The target is a cupin type-2 domain-containing protein. Its binding site is a patch of β-strands and the loops that border them.

Target sequence: MIRNFYNCDKEVDNNSHDGVGSIDIYRAFRRKDFDGAWDFAIRVIMPPGSSMGDHSHENDEEMYIILKGEGSMIIEGETKRVIAGDMIVNKRFGTHGLLNDSTEDIELLIIQASLK

Starting minibinder, 94 residues: NLEKQVENLEKEVKEAKDALEALQSGKGGPLQFMILRSMLQMVKPQVKRLQKLIKKSKASKAAKKRMRKRIKVLAKQRKEMKKAGEELEALAAQ

The two are predicted to dock like this:
């Protein structure tokens, strides 16, 4: 099964994880598309000033892949700058958040897999 | 490493304070108000998480007391800056 994340329908997520502003989500793959442990694979656009709030995970892991832009990411209570080309593993039962404190959009992929 | 996480949160609150002060001096617009709101909203769950981690920590009673006091100050500052930022944003929209 082949999908292009530039050709998915836009979904708007307002105040993602108690964040600020609205982000655009393009769902390339959903849980029903996988036989294995993967939950989803999505493209996300975060306009300047928007945020996904610092939040806890369940028994799953997320990989963030920054395609364009830059921002400030909180990972396990530590704030780090993220830039295009960065790949981040947000581990199970951990916490993370992302803020676009720049003047350009952040474009990233998010891929989540459940453990057990 | 709990002490380091408290220190990191103090740095984040200081950055939010600097952002608010810039807006109070007339430097910025709608984007900078959004960034300030985002910064302050990200502080809230970190305060809660650190309070829980400190309670469970094997650090000395004195170290725990110092860290709890620092986090209390940060929580108060966040609330004050959030209110000040909202009031300023409302005035700027008139």

At the site, hydrophobic target residues V20, I74 and L99 lie among glycines, small polar side chains and acidic loop residues such as D18 and D54. Binder helix 2 supplies most of the starting interface, while helix 1 reaches target T79. All structures and binding outcomes here are computed, not measured. Each trial mutates the incumbent, the best design so far, and is compared with it.

Trial 1 changes N to K at position 8 and R to Y at position 49, and predicted binding is much weaker. Binder N8 grazes target G77 and E78, while R49 rests against target T95. The variant has no reliable pose, and neither mutation can be blamed alone.

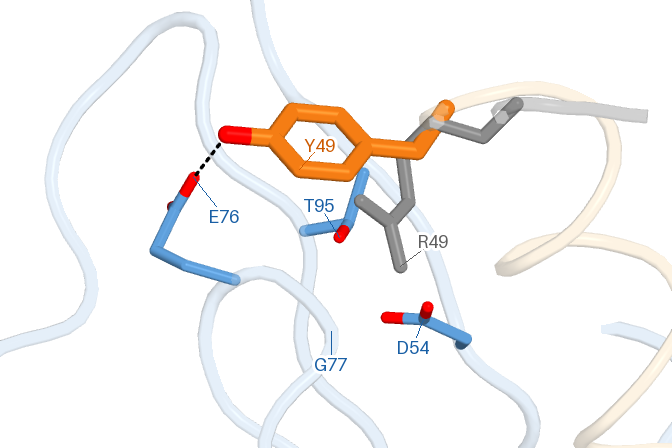
R to Y at position 49, old side chain gray and new orange, with target D54, E76 and T95 in blue. Each close-up shows one of several predicted models, with close polar atoms joined by dashes; a bond that most other predictions lack is treated as absent in the text.

Trial 2, L to A at position 53, is strongly disfavored by the calculation. Binder L53, on helix 2, has no lasting target contact, and the variant cannot be placed confidently. The contacts do not explain the loss.

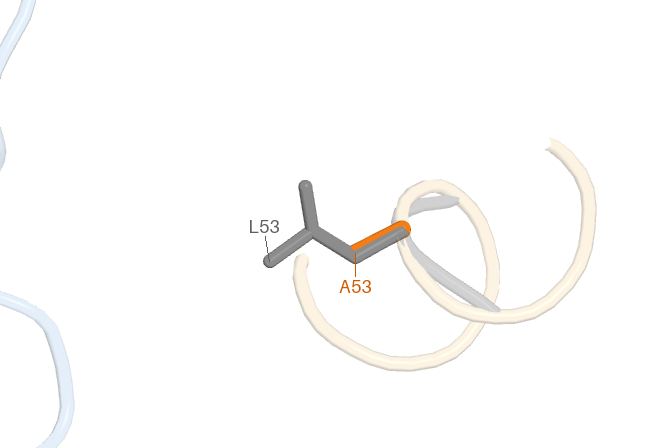
L to A at position 53, overlaid on the earlier pose.

In trial 3, S to A at position 25, computed binding goes up, making this the incumbent. Neither side chain steadily touches the target. Elsewhere, binder K4, Q5 and N8 gain contacts around target G77 and E78, while binder M42 loses target L98 and L99. Alanine suits helices and may steady helix 1.

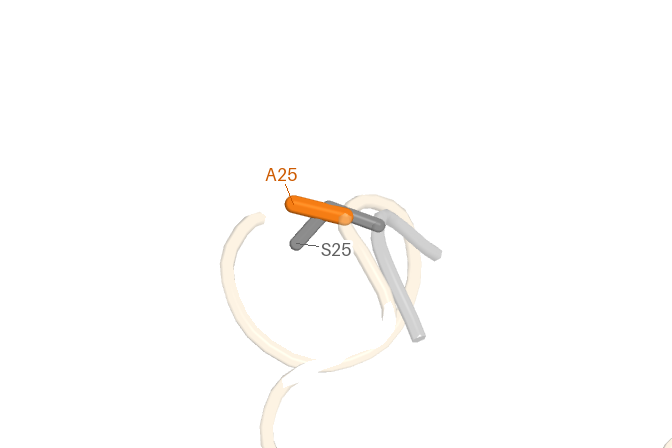
S to A at binder position 25.

Trial 4 pairs K to T at position 4 with E to D at position 12, and computed binding falls sharply. Binder K4 forms a salt bridge with target E78, while E12 lies against target I74 and hydrogen-bonds to T79. The shorter replacements may not reach these partners, though no dependable pose confirms it.

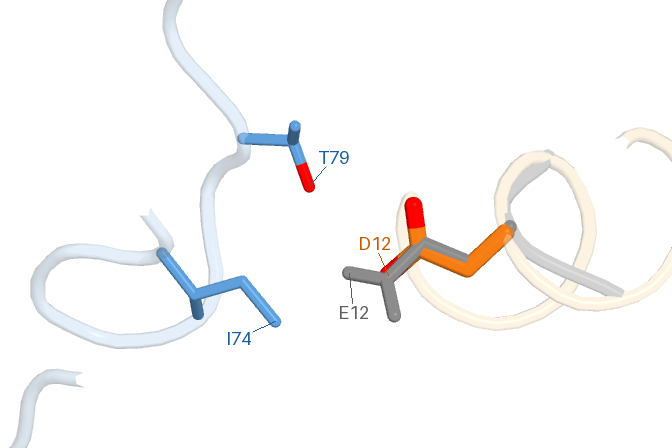
E to D at position 12, overlaid on the earlier pose beside target I74 and T79.

Trial 5 changes R to L at position 37 and Q to F at position 41, with much weaker predicted binding. Both original helix 2 residues touch target V20, and Q41 hydrogen-bonds to target D18. The variant's placement is uncertain, but a phenylalanine side chain cannot supply that bond.

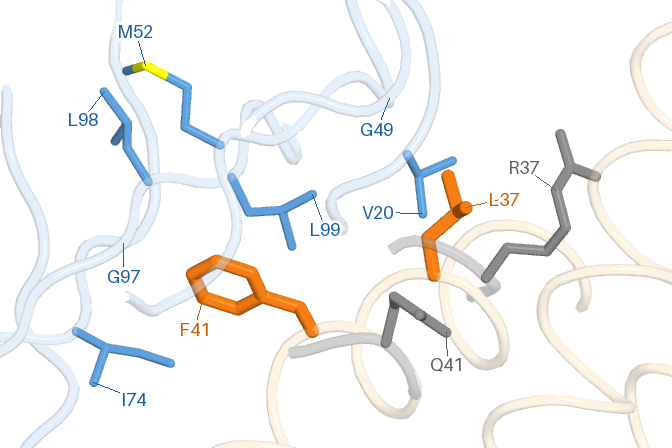
R to L at position 37 and Q to F at position 41, with target V20, M52 and L99.

Trial 6 combines E to D at position 12 and R to E at position 49, which the calculation strongly disfavors. In the incumbent, R49 forms a salt bridge with target D54. Glutamate there would probably be repelled, and binder D12 may fall short of target T79. No credible pose emerges.

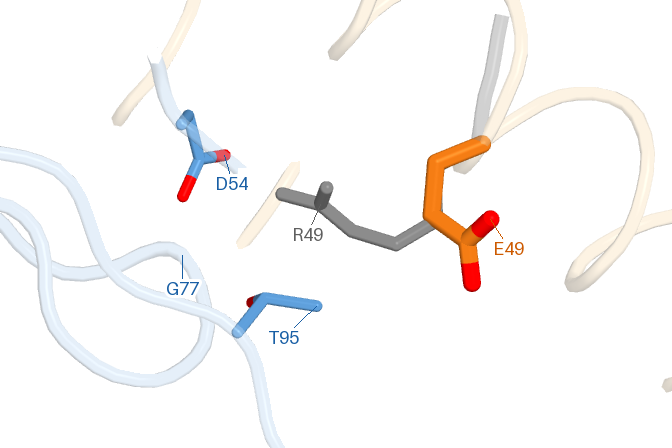
R to E at position 49, overlaid on the earlier pose near target D54 and T95.

In trial 7, M to Q at position 42 and R to S at position 49, computed binding drops steeply. Binder M42 lies across target G53, D54, I74 and G97. Polar glutamine may suit this surface poorly, and serine cannot replace arginine's salt bridge, but the variant has no trustworthy pose to inspect.

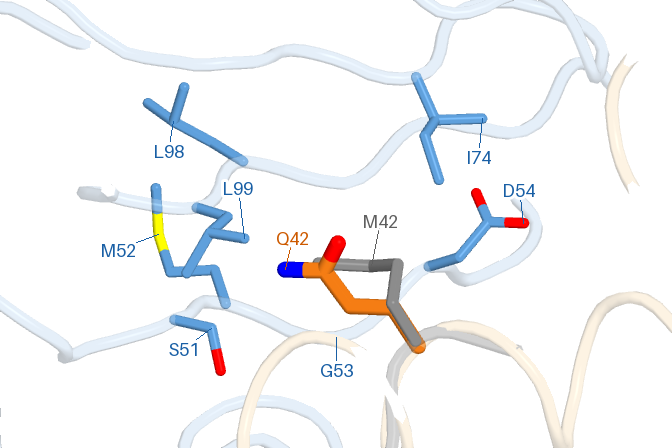
M to Q at position 42, overlaid on the earlier pose among target G53, D54, I74 and L99.

Trial 8 changes K to E at position 27 and L to A at position 53, and predicted binding is much stronger. Both are carried forward. Neither loop position 27 nor helix position 53 holds a target contact before or after, so the interface offers no explanation. The same alanine is disfavored in trial 2, suggesting that its effect depends on the rest of the binder, which now includes A25 and E27.

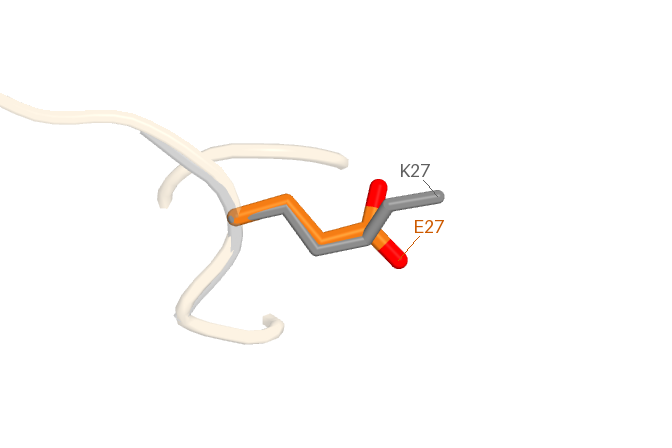
K to E at binder position 27.

Trial 9, V to I at position 6 with E to N at position 12, is favored by the calculation and becomes the incumbent. Position 6 stays out of the interface. At position 12, asparagine gives up target I74, keeps the hydrogen bond to T79 and adds one to the G77 backbone, which binder N8 loses. An amide can donate hydrogen bonds where a carboxylate cannot, which may help, although the mutations are not tested separately.

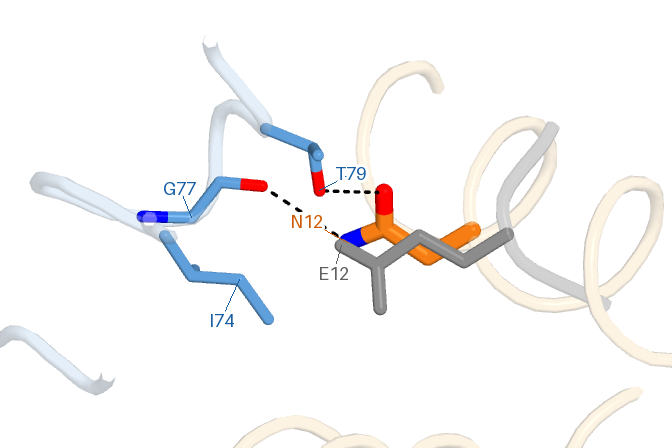
E to N at position 12, with target I74, G77 and T79.

Trial 10 changes M to W at position 34 and R to V at position 49, and computed binding goes far down. Binder M34 fits against target V20, G49 and S50, where tryptophan may be too bulky. Valine also removes the charge facing target D54. The variant's pose is unresolved.

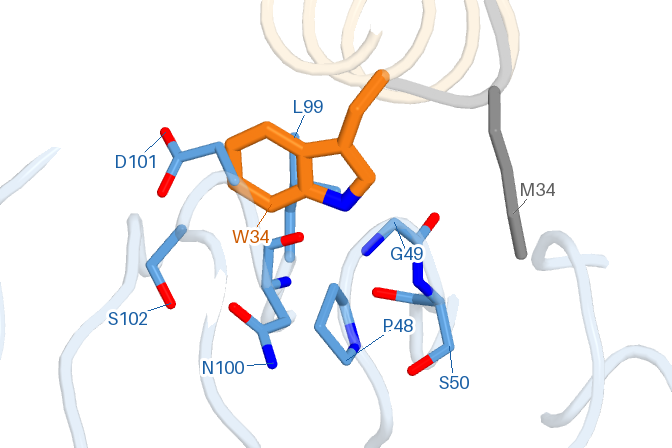
M to W at position 34, overlaid on the earlier pose by target P48, G49 and S50.

In trial 11, S to L at position 38, predicted binding is far weaker. Binder S38 nestles against target V20 and L99 and hydrogen-bonds to S51 and the G49 backbone. No reliable pose is found, probably because leucine both forfeits those bonds and crowds a tight space.

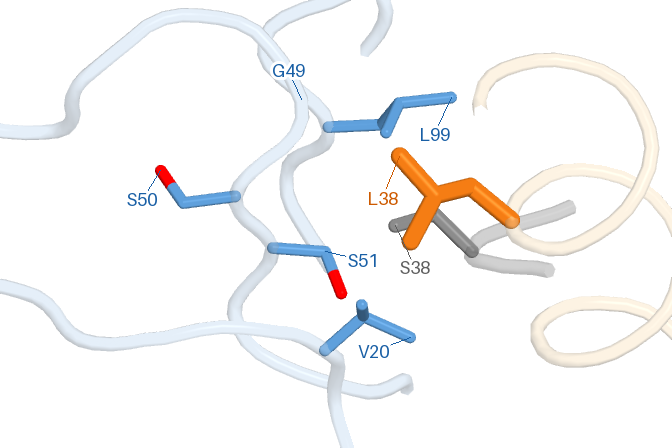
S to L at position 38, among target V20, G49, S51 and L99.

Trial 12 pairs N to F at position 8 with I to R at position 35 and is strongly disfavored by the calculation. Binder F8 keeps asparagine's contacts with target G77 and E78. R35 touches target D101, as isoleucine does, and adds a salt bridge. However, binder K44 loses its bridge to target D18, and binder M34 and Q41 lose some packing, which may outweigh the new pairing.

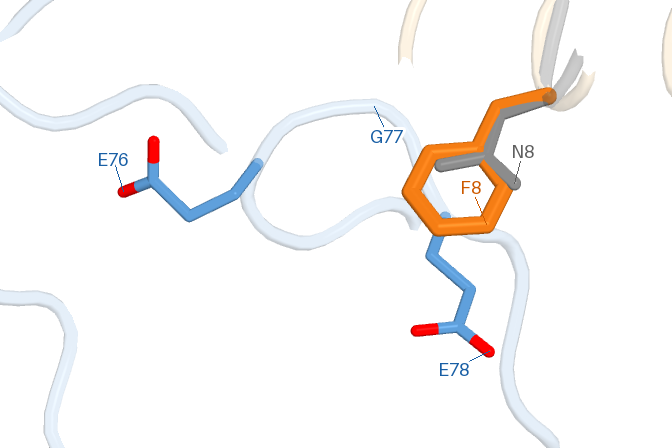
N to F at position 8, beside target E76, G77 and E78.

Trial 13 changes N to Y at position 8 and M to L at position 39, leaving computed binding about level and the incumbent in place. Binder Y8 adds a hydrogen bond to target E78, and L39 settles against target L99, which methionine only brushes. These gains may be offset as binder E15 nears the like-charged target D101 and binder Q41 leaves target V20.

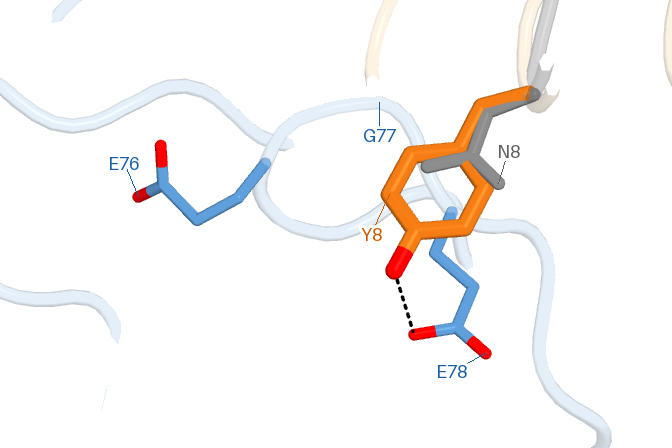
N to Y at position 8, beside target E76, G77 and E78.

In trial 14, N to E at position 12 and Q to E at position 24, predicted binding is weaker. Binder E12 regains target I74 and keeps T79, but the G77 backbone bond returns to binder N8. Binder Q41 also loses a hydrogen bond to target D18. Position 24 has no steady contact either way, so the result is consistent with a preference for N12.

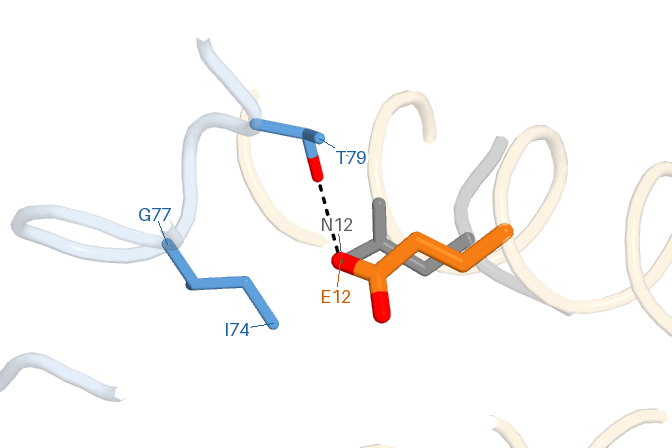
N to E at position 12, with target I74, G77 and T79.

Trial 15 changes N to L at position 12 and R to K at position 49, and computed binding falls sharply. Binder L12 loses asparagine's hydrogen bonds and only skims target I74 and T79. K49 hydrogen-bonds to target T95 but pairs with E76 instead of D54, so positive charge alone may not replace arginine.

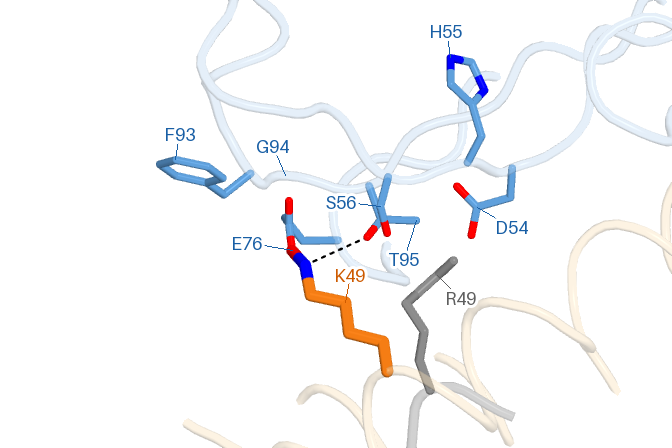
R to K at position 49, with target D54, E76 and T95.

Trial 16, N to L at position 12 with M to L at position 42, is disfavored by the calculation. Position 12 again loses its hydrogen bonds, and branched L42 keeps most of methionine's packing but misses target G97 and L98. The drop is smaller than in trial 15, suggesting that binder L42 is better tolerated than K49.

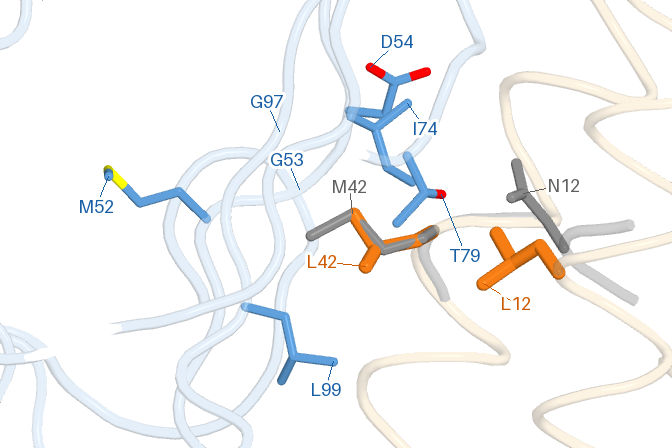
N to L at position 12 and M to L at position 42, with target I74, T79, G97 and L99.

Trial 17 changes L to N at position 31 and Q to T at position 46, giving much weaker predicted binding. Binder L31 rests on target P48, which asparagine scarcely reaches. Position 46 trades packing against target I74 for a hydrogen bond to D54, and helix 1 contacts rearrange. Lost nonpolar packing is a plausible cause.

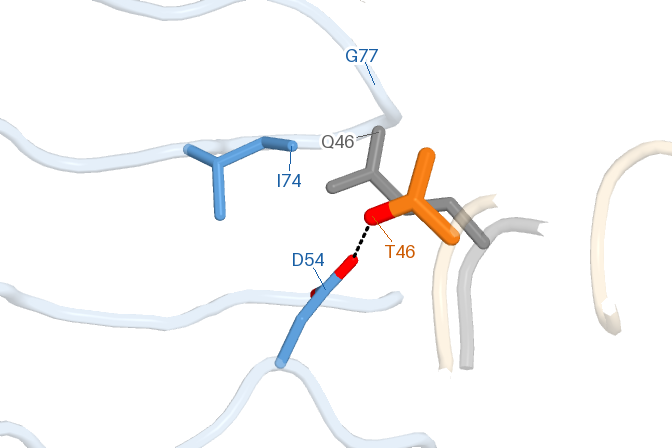
Q to T at position 46, with target D54, I74 and G77.

The best design overall comes from trial 9. It carries I6, N12, A25, E27 and A53, and its predicted binding is much stronger than that of the start.

Final sequence: NLEKQIENLEKNVKEAKDALEALQAGEGGPLQFMILRSMLQMVKPQVKRLQKAIKKSKASKAAKKRMRKRIKVLAKQRKEMKKAGEELEALAAQ

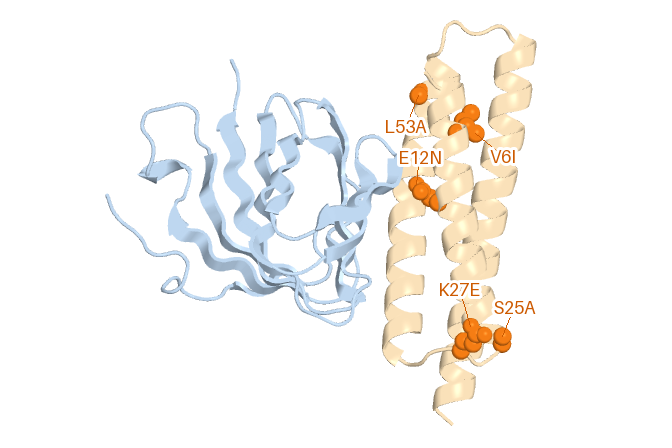
The final complex, target pale blue and binder pale orange, with side chains that differ from the start as orange spheres.

Against this target, the predictions favor a helix 2 that combines nonpolar packing with well-placed polar groups. Binder L31, M34 and M42 cover target P48, V20 and the I74 and L99 surface, respectively. Binder position 38 calls for a small hydrogen-bonding side chain such as serine. Binder Q41 and K44 meet target D18, and arginine is preferred at position 49, opposite target D54. On helix 1, an amide at position 12 suits target G77 and T79.

The calculation disfavors leucine at position 38 and, on the less direct evidence of paired mutations, bulky aromatics at 34 or 41, polar replacements at 31 or 42, arginine at 35, aspartate or leucine at 12, and every tested substitute for binder R49. Adding a salt bridge or hydrogen bond does not guarantee stronger predicted binding, while mutations outside the interface can shift it greatly in either direction.